# Mutating a minibinder against a Pseudomonas AraC family regulator

Target, a Pseudomonas AraC family transcriptional regulator (possibly one domain): MSQDYYFLLMPGFSIMGFVSAVEPLRVANRFGGELYRWHVLSMDGGAVIASNGMSVNADAALESLKKGTTLWVVAGFEPLQFCTPALEHWLRRLDHEGVILGGIDTGSFVLAQAGLL

Starting binder and first baseline: GYILFVMKEKDPDSPPIGVQPEEGVTYKDVLADADYFIEKYKNRPGLSRFLKKLKRWLLRMIAEE

Structure prediction before any mutation:
Amino acid sequence: MSQDYYFLLMPGFSIMGFVSAVEPLRVANRFGGELYRWHVLSMDGGAVIASNGMSVNADAALESLKKGTTLWVVAGFEPLQFCTPALEHWLRRLDHEGVILGGIDTGSFVLAQAGLL
Amino acid sequence: GYILFVMKEKDPDSPPIGVQPEEGVTYKDVLADADYFIEKYKNRPGLSRFLKKLKRWLLRMIAEE
């Protein structure tokens, strides 16, 4: 059964941080079949501009996730600039519902701000 | 540079996931950044607590080298 990974890309996120997490999943699938699936989220469901100016499309906005899935919050410079009460509530709800949470680069600061680290 | 990875662990004794350093980067380099962010975010209690935990973990890793 494939594992689902979700990546929330915050405005200004580290593209190196994002690809350092996603590319090993892609490589593993090349050798092991469909072991992993990954999905990109953004706060409004639209494209997100990384700190280096590159744009990455998202698959959805903030949505409910199944228990046991993993969500990585990916951020960059000034990670708290776009932290809203709505984002913090969403993250706390996911934690309560059994989603596994992690932060990449300054994404851990977003989780800590929400009281989750 | 380096890339920091941190997971929320259900076991309070579990360490942070870790650091993915580039060649030449050491835990002492990451520690300097932690000190910088502790001062920058000293007025944000949740973040400050996390950063202090990160600093303690880094000091332990340095002592165990």

All structures and binding outcomes here are computed predictions, untested by experiment.

## Design 1

Binder Val6 pairs its backbone with target Gly103 and touches Ser108 and Leu117, while binder Met7 lies against target Trp72. Do valine 6 to leucine and methionine 7 to aspartate improve recognition of the target?

No, predicted recognition worsens greatly, and no reliable binding arrangement emerges. Extra bulk at position 6 or an acid beside Trp72 could be responsible.

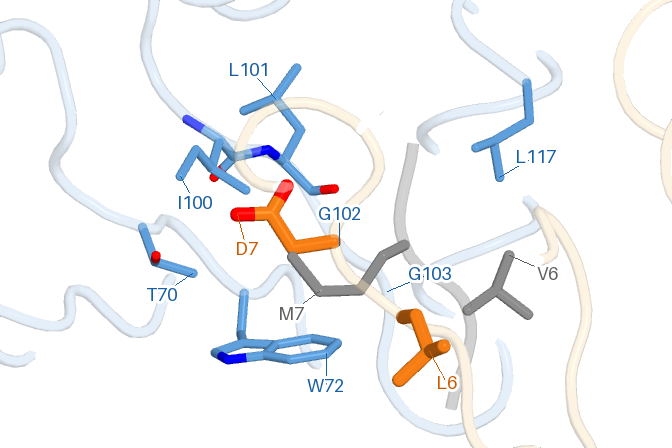
Valine 6 to leucine and methionine 7 to aspartate, overlaid on the baseline pose near target Trp72, Gly103 and Leu117, with old side chains gray, new ones orange and target residues blue. Throughout, dashed lines are the polar contacts of just the one model drawn; the text follows the consensus of the predictions, so the two can differ.

## Design 2

Arg44, in a binder loop, touches target Leu80 and hydrogen-bonds to Gln113. What happens to binding with arginine 44 to glutamine?

It is predicted to stay put, so the baseline stands. Glutamine keeps both interactions, suggesting that the positive charge is dispensable.

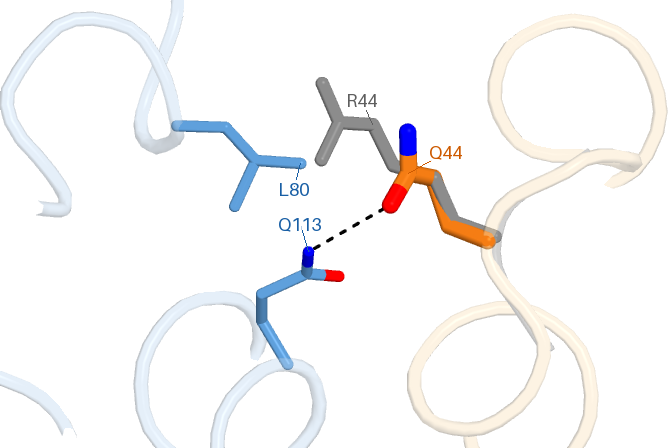
Arginine 44 to glutamine, beside target Leu80 and Gln113.

## Design 3

Phe50, on the binder's second helix, rests against target Ser108, Phe109, Ala112 and Leu117. Could phenylalanine 50 to arginine weaken the interaction?

Yes, it is predicted to. Arginine touches target Ala112, Gln113 and Gly115 and bonds to the Gln113 backbone, but approaches the similarly charged Arg92. Binder Tyr41 also loses target Phe109. This largely nonpolar patch probably suits a ring better than a charge.

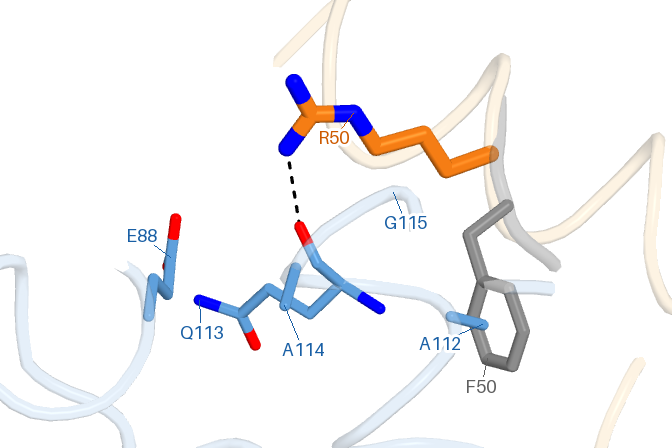
Phenylalanine 50 to arginine near target Ala112, Gln113 and Gly115, with the old binder overlaid on the new pose.

## Design 4

Binder Ile3 touches target Met16 and Gly17, and binder Leu4 pairs backbones with target Asp105. Just beyond this strand, Lys8 forms a salt bridge with target Asp95. Do isoleucine 3 to threonine, leucine 4 to tyrosine and lysine 8 to tryptophan improve recognition?

No, modelled recognition is far worse, and the binder cannot be placed with confidence. Tryptophan cannot form the salt bridge, though any of the mutations might contribute.

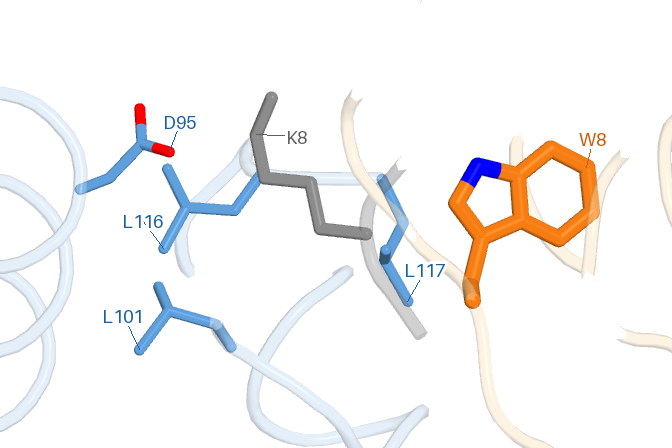
Lysine 8 to tryptophan, near target Asp95, Leu101 and Leu116.

## Design 5

Leu47, on the binder's second helix, contacts target Leu80, Phe109 and Ala112. What happens to binding with leucine 47 to valine?

It is predicted to rise, and this design becomes the baseline. Valine keeps Phe109 and Ala112 while trading Leu80 for target Gln113. The shorter side chain may seat this helix more comfortably, although the contacts offer no clear explanation.

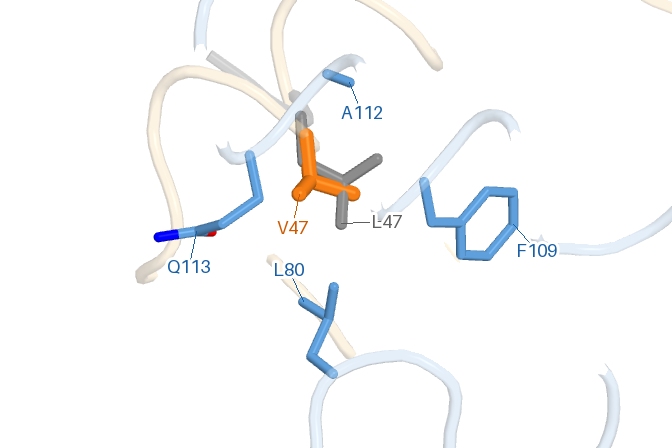
Leucine 47 to valine, among target Leu80, Phe109, Ala112 and Gln113.

## Design 6

Binder Ile3 meets target Met16 and Gly17, while binder Lys8 and Arg44 bond to target Asp95 and Gln113, respectively. Could isoleucine 3 to leucine, lysine 8 to tyrosine and arginine 44 to tryptophan weaken the interaction?

Yes, severe weakening is expected, with no dependable model of the complex. An aromatic ring at position 8 is again a suspect, but its effect is not isolated.

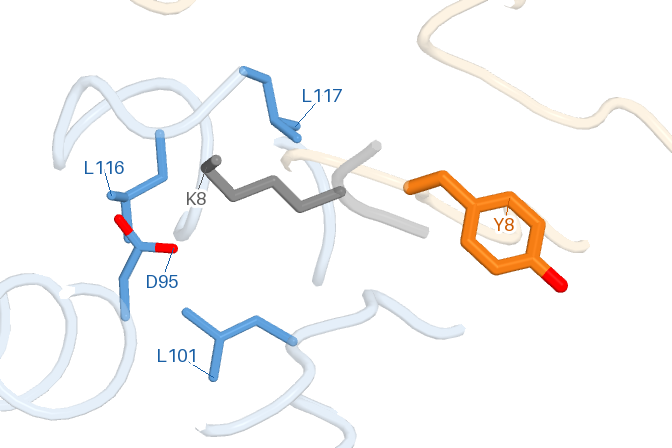
Lysine 8 to tyrosine, near target Asp95, Leu101 and Leu116.

## Design 7

Binder Val6 sits against target Ser108 and Leu117, and binder Arg44 reaches target Leu80 and Gln113. Do valine 6 to tryptophan and arginine 44 to asparagine confer better recognition?

No, predicted recognition worsens. Tryptophan keeps the backbone bond to target Gly103 but loses Ser108, while asparagine keeps Gln113 but loses Leu80. A ring may be too large for position 6, and asparagine too short for position 44.

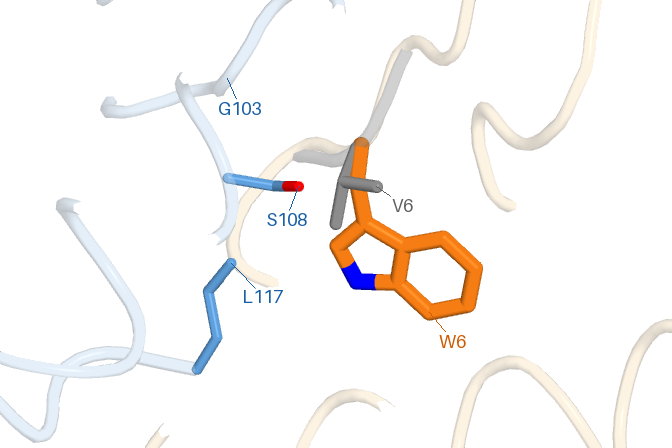
Valine 6 to tryptophan, beside target Gly103, Ser108 and Leu117.

## Design 8

Binder Leu4 shares a backbone hydrogen bond with target Asp105, and binder Arg44 contacts target Leu80 and Gln113. What happens to binding with leucine 4 to isoleucine and arginine 44 to methionine?

It is expected to fall. The Asp105 and Leu80 contacts survive, but the Gln113 hydrogen bond disappears, and binder Lys8 no longer nestles against target Leu101. Isoleucine's branching near the backbone might disturb the strand, though either mutation could be the cause.

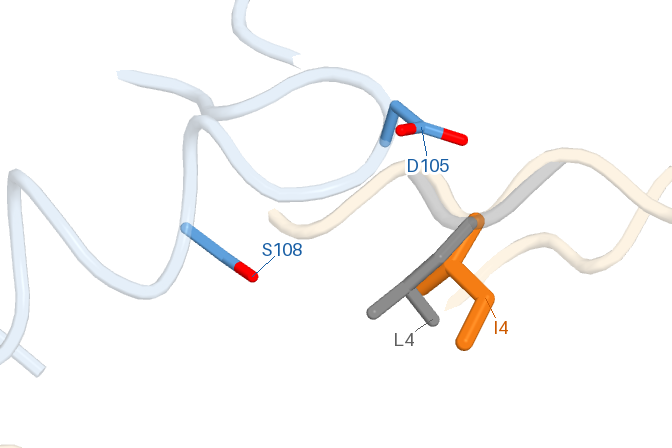
Leucine 4 to isoleucine, beside target Asp105 and Ser108.

## Design 9

Gly46, on the binder's second helix, only grazes target Ala112. Could glycine 46 to lysine weaken the interaction?

Unlikely; it is predicted to stay similar, and the baseline is unchanged. Lysine reaches target Gln113 but also nears the positive Arg92, so added contact and repulsion may cancel.

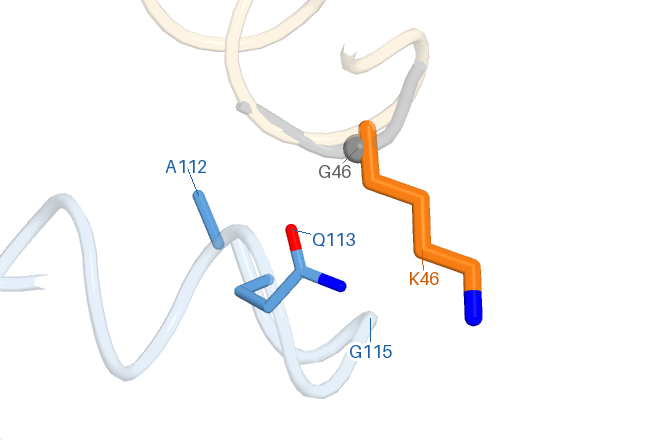
Glycine 46 to lysine, near target Ala112, Gln113 and Gly115.

## Design 10

Binder Val6 touches target Ser108 and Leu117, Phe37 on the binder's first helix meets target Phe109, and binder Gly46 skims target Ala112. Do valine 6 to alanine, phenylalanine 37 to aspartate and glycine 46 to lysine improve recognition?

Yes, predicted recognition improves, and all three enter the baseline. Alanine retains only the backbone bond to target Gly103, aspartate still touches Phe109, and lysine meets target Gln113. Some packing is lost elsewhere, but binder Leu4 gains another hydrogen bond to target Asp105. A smaller residue 6 may let the strand settle, although no single mutation can be credited.

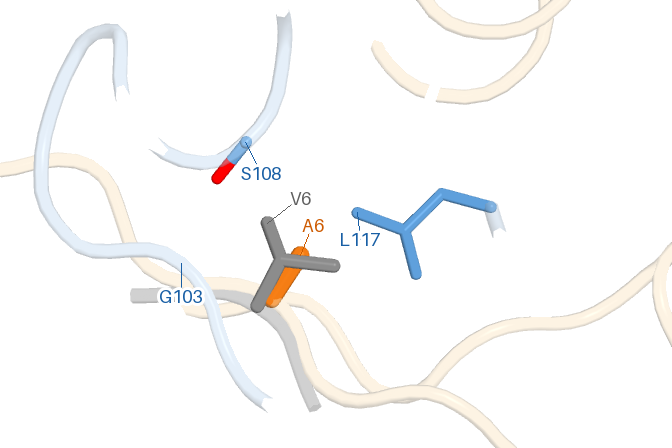
Valine 6 to alanine, beside target Gly103, Ser108 and Leu117.

## Design 11

Pro16, on the binder's second strand, makes no lasting target contact, and binder Arg44 now touches only target Leu80. What happens to binding with proline 16 to alanine and arginine 44 to tyrosine?

It is predicted to go up, and both mutations join the baseline. Alanine stays off the interface and tyrosine lies against Leu80. Binder Phe5 and Val47 gain contact with target Trp72 and Leu80, respectively. The ring may suit the nonpolar leucine, or removing proline may help indirectly.

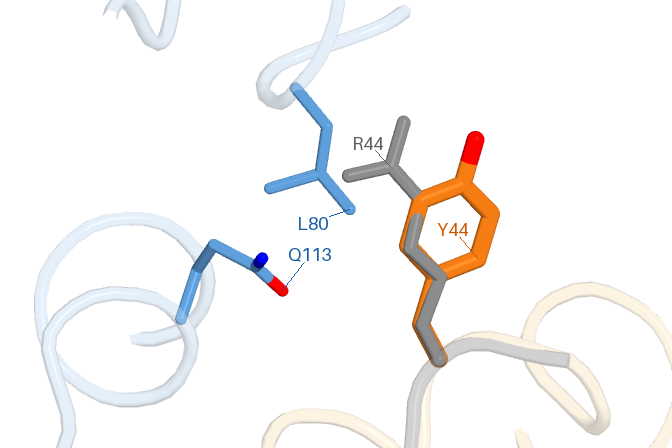
Arginine 44 to tyrosine, beside target Leu80 and Gln113.

## Design 12

Binder Met7 touches target Trp72 and Ile100, binder Lys8 pairs with target Asp95, and binder Tyr44 meets target Leu80. Could methionine 7 to lysine, lysine 8 to glutamine and tyrosine 44 to phenylalanine weaken the interaction?

Unlikely; computed binding is similar, so the baseline stays. Lysine and phenylalanine preserve the packing, while glutamine hydrogen-bonds to target Asp95 and the backbones of Leu101 and Leu116. Those bonds may stand in for the salt bridge.

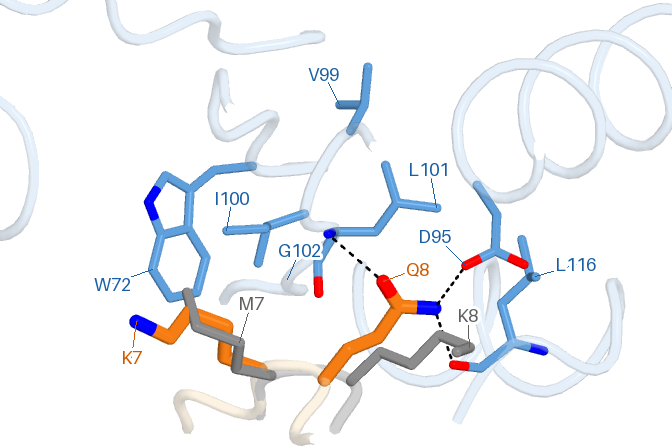
Methionine 7 to lysine and lysine 8 to glutamine, near target Trp72, Asp95, Ile100 and Leu101.

## Design 13

Binder Ala6, Asp37 and Lys46 contact target Gly103, Phe109 and Gln113, respectively. Do alanine 6 to tyrosine, aspartate 37 to leucine and lysine 46 to valine improve recognition?

No, predicted recognition deteriorates sharply, leaving no trustworthy bound structure. Crowding at position 6 would fit the earlier leucine and tryptophan designs, though each carries other mutations too.

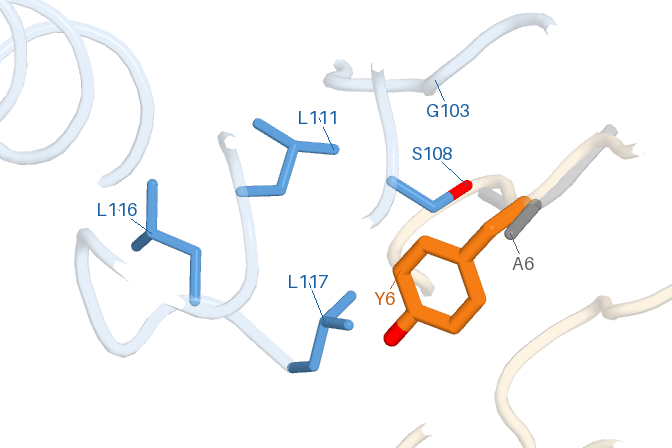
Alanine 6 to tyrosine, near target Gly103, Ser108 and Leu117.

## Design 14

Binder Leu4 bonds to target Asp105, binder Phe5 touches target Trp72 and Ile104, and binder Val47 meets target Leu80, Phe109 and Gln113. What happens to binding with leucine 4 to methionine, phenylalanine 5 to valine and valine 47 to phenylalanine?

It is expected to drop steeply. All three keep their partners, and phenylalanine adds target Pro79. However, binder Ile3 loses target Met16 and Gly17, and binder Asp37 loses Phe109. Shrinking one nonpolar side chain while enlarging another may shift the whole binder.

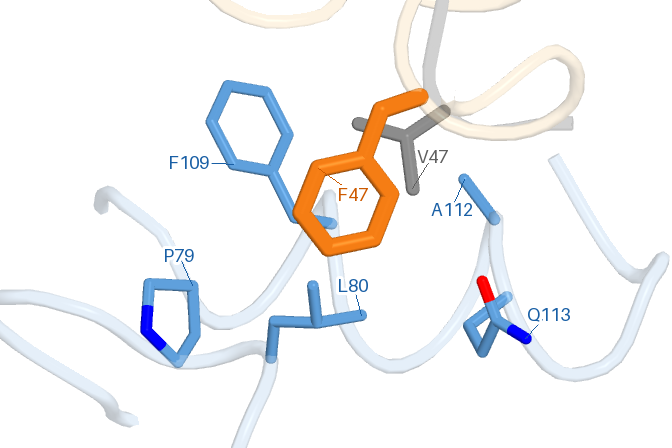
Valine 47 to phenylalanine, among target Pro79, Leu80, Phe109 and Gln113.

## Design 15

Binder Ile3 covers target Met16 and Gly17, binder Met7 touches target Trp72 and Ile100, and binder Lys40 forms a salt bridge with target Glu78. Could isoleucine 3 to serine, methionine 7 to glutamate and lysine 40 to asparagine weaken the interaction?

Yes, the modelled interaction weakens. Of those contacts only Ile100 remains, and binder Phe5 also loses Trp72. Reduced nonpolar packing and the missing charge pair may both contribute.

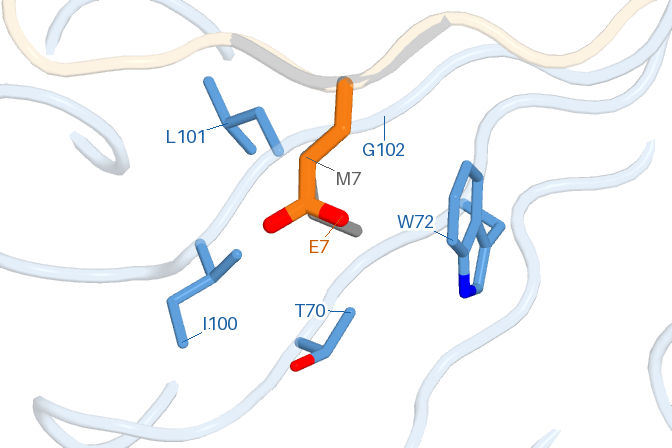
Methionine 7 to glutamate, near target Trp72 and Ile100.

## Design 16

Binder Phe5 lies against target Trp72 and Ile104, and binder Asp37 against target Phe109. Do phenylalanine 5 to tyrosine and aspartate 37 to glutamate improve recognition?

No; predicted recognition is essentially unaffected, and neither is kept. Tyrosine retains Ile104 and exchanges Trp72 for a hydrogen bond to target Ser20, while glutamate only brushes Phe109. The new bond may offset the lost packing.

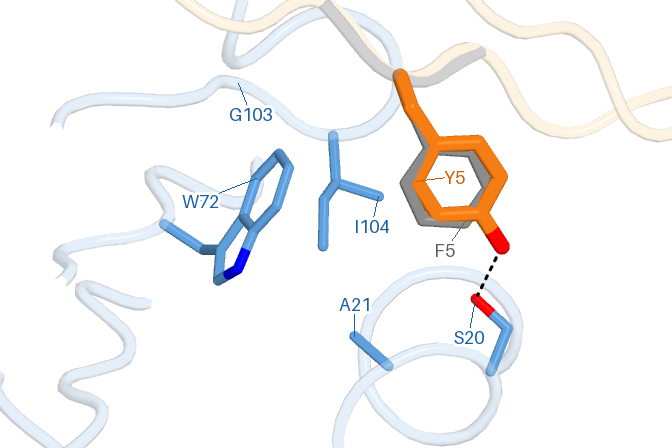
Phenylalanine 5 to tyrosine, near target Ser20, Trp72 and Ile104.

## Design 17

Binder Lys8 contacts target Asp95, Leu101 and Leu116, binder Pro15 grazes target Leu117, and binder Val47 touches target Leu80, Phe109 and Gln113. What happens to binding with lysine 8 to phenylalanine, proline 15 to alanine and valine 47 to isoleucine?

It is predicted to fall greatly. Isoleucine keeps valine's partners, and alanine has no stable contact. Phenylalanine holds the backbone bond to Leu101 but lies against Asp95 without a salt bridge. Covering that acid without supplying a polar partner is plausibly costly.

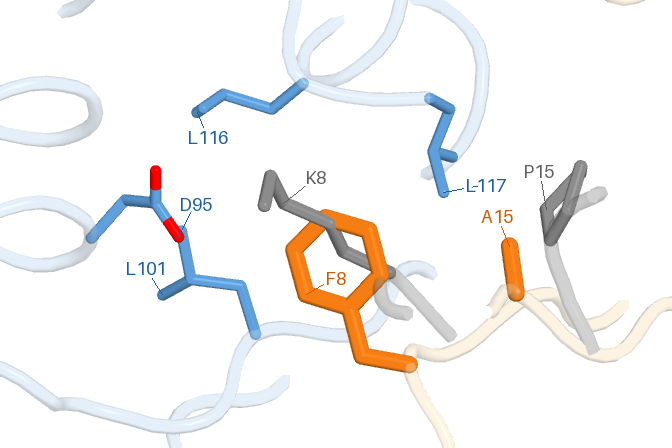
Lysine 8 to phenylalanine and proline 15 to alanine, near target Asp95, Leu116 and Leu117.

## Design 18

Binder Ala6 bonds to target Gly103, binder Lys46 touches target Gln113, and binder Val47 meets target Leu80, Phe109 and Gln113. Could alanine 6 to valine, lysine 46 to glycine and valine 47 to leucine, all returns to starting residues, weaken the interaction?

Unlikely; it is expected to stay similar, and the baseline holds. Valine regains target Ser108 and Leu117, while positions 46 and 47 give up Gln113. These changes may balance, or matter little alongside the binder's Ala16, Asp37 and Tyr44.

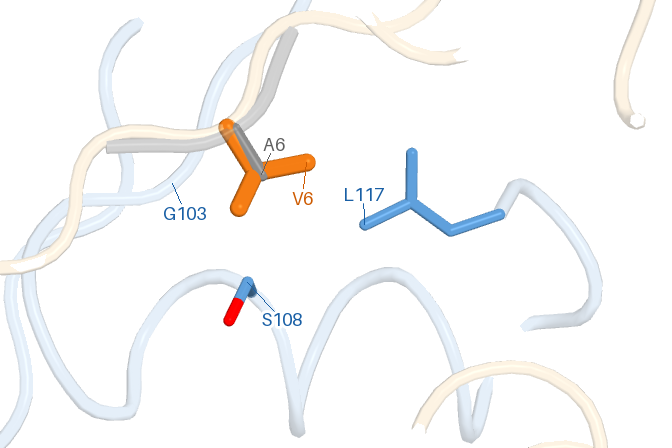
Alanine 6 to valine, beside target Gly103, Ser108 and Leu117.

## Design 19

Binder Tyr2 and Gln20 lightly touch target Asp105 and Ser20, respectively, and binder Tyr44 rests on target Leu80. Do tyrosine 2 to leucine, glutamine 20 to isoleucine and tyrosine 44 to phenylalanine improve recognition?

No, computed recognition is much worse. Phenylalanine keeps Leu80, but both light contacts vanish and binder Leu4 loses one hydrogen bond to Asp105. Since design 12 tolerates Phe44, the other two mutations are the likelier causes.

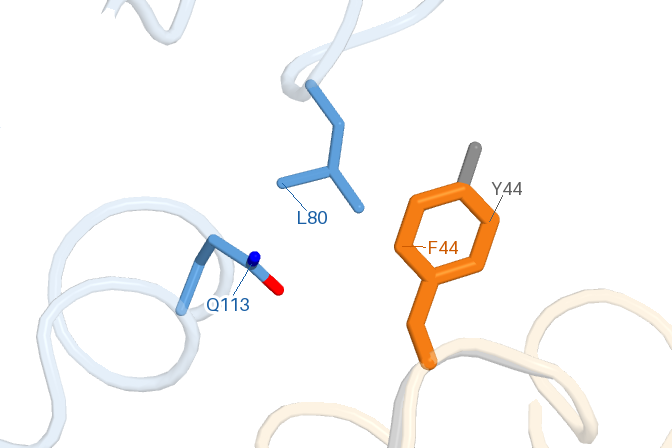
Tyrosine 44 to phenylalanine, beside target Leu80 and Gln113.

## What does this target want from a binder?

The best overall is design 11, predicted to bind far better than the start: GYILFAMKEKDPDSPAIGVQPEEGVTYKDVLADADYDIEKYKNYPKVSRFLKKLKRWLLRMIAEE

It carries Ala6, Ala16, Asp37, Tyr44, Lys46 and Val47 in place of the starting residues.

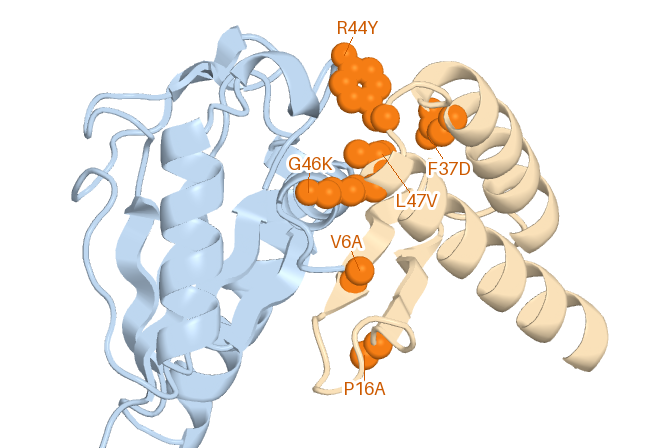
The final complex, with the target pale blue, the binder pale orange and side chains that differ from the start as orange spheres.

The predictions favor a binder whose backbone at positions 4, 6 and 8 pairs with target Asp105, Gly103 and Leu101. Along that stretch they favor isoleucine at 3 against target Met16 and Gly17, an aromatic ring at 5 against target Ile104, and a small alanine or valine at 6. Position 7 suits a long side chain, methionine or lysine, over target Trp72 and Ile100. Position 8 suits lysine or glutamine as a polar partner for target Asp95.

Across the binder's helices, the predictions favor covering the target's nonpolar patch around Leu80 and Phe109. The binder does this with Tyr41, Phe50 and Leu51, tyrosine or phenylalanine in the loop at 44, and valine or leucine at 47, while its Lys40 pairs with target Glu78.

The predictions disfavor arginine at binder position 50. Designs also fare worse with anything larger than valine at 6, acids at 7, aromatic rings at 8, or replacements for Ile3, Leu4 or the Tyr2 and Gln20 pair. Those cautions are less certain, because each comes from several mutations made together.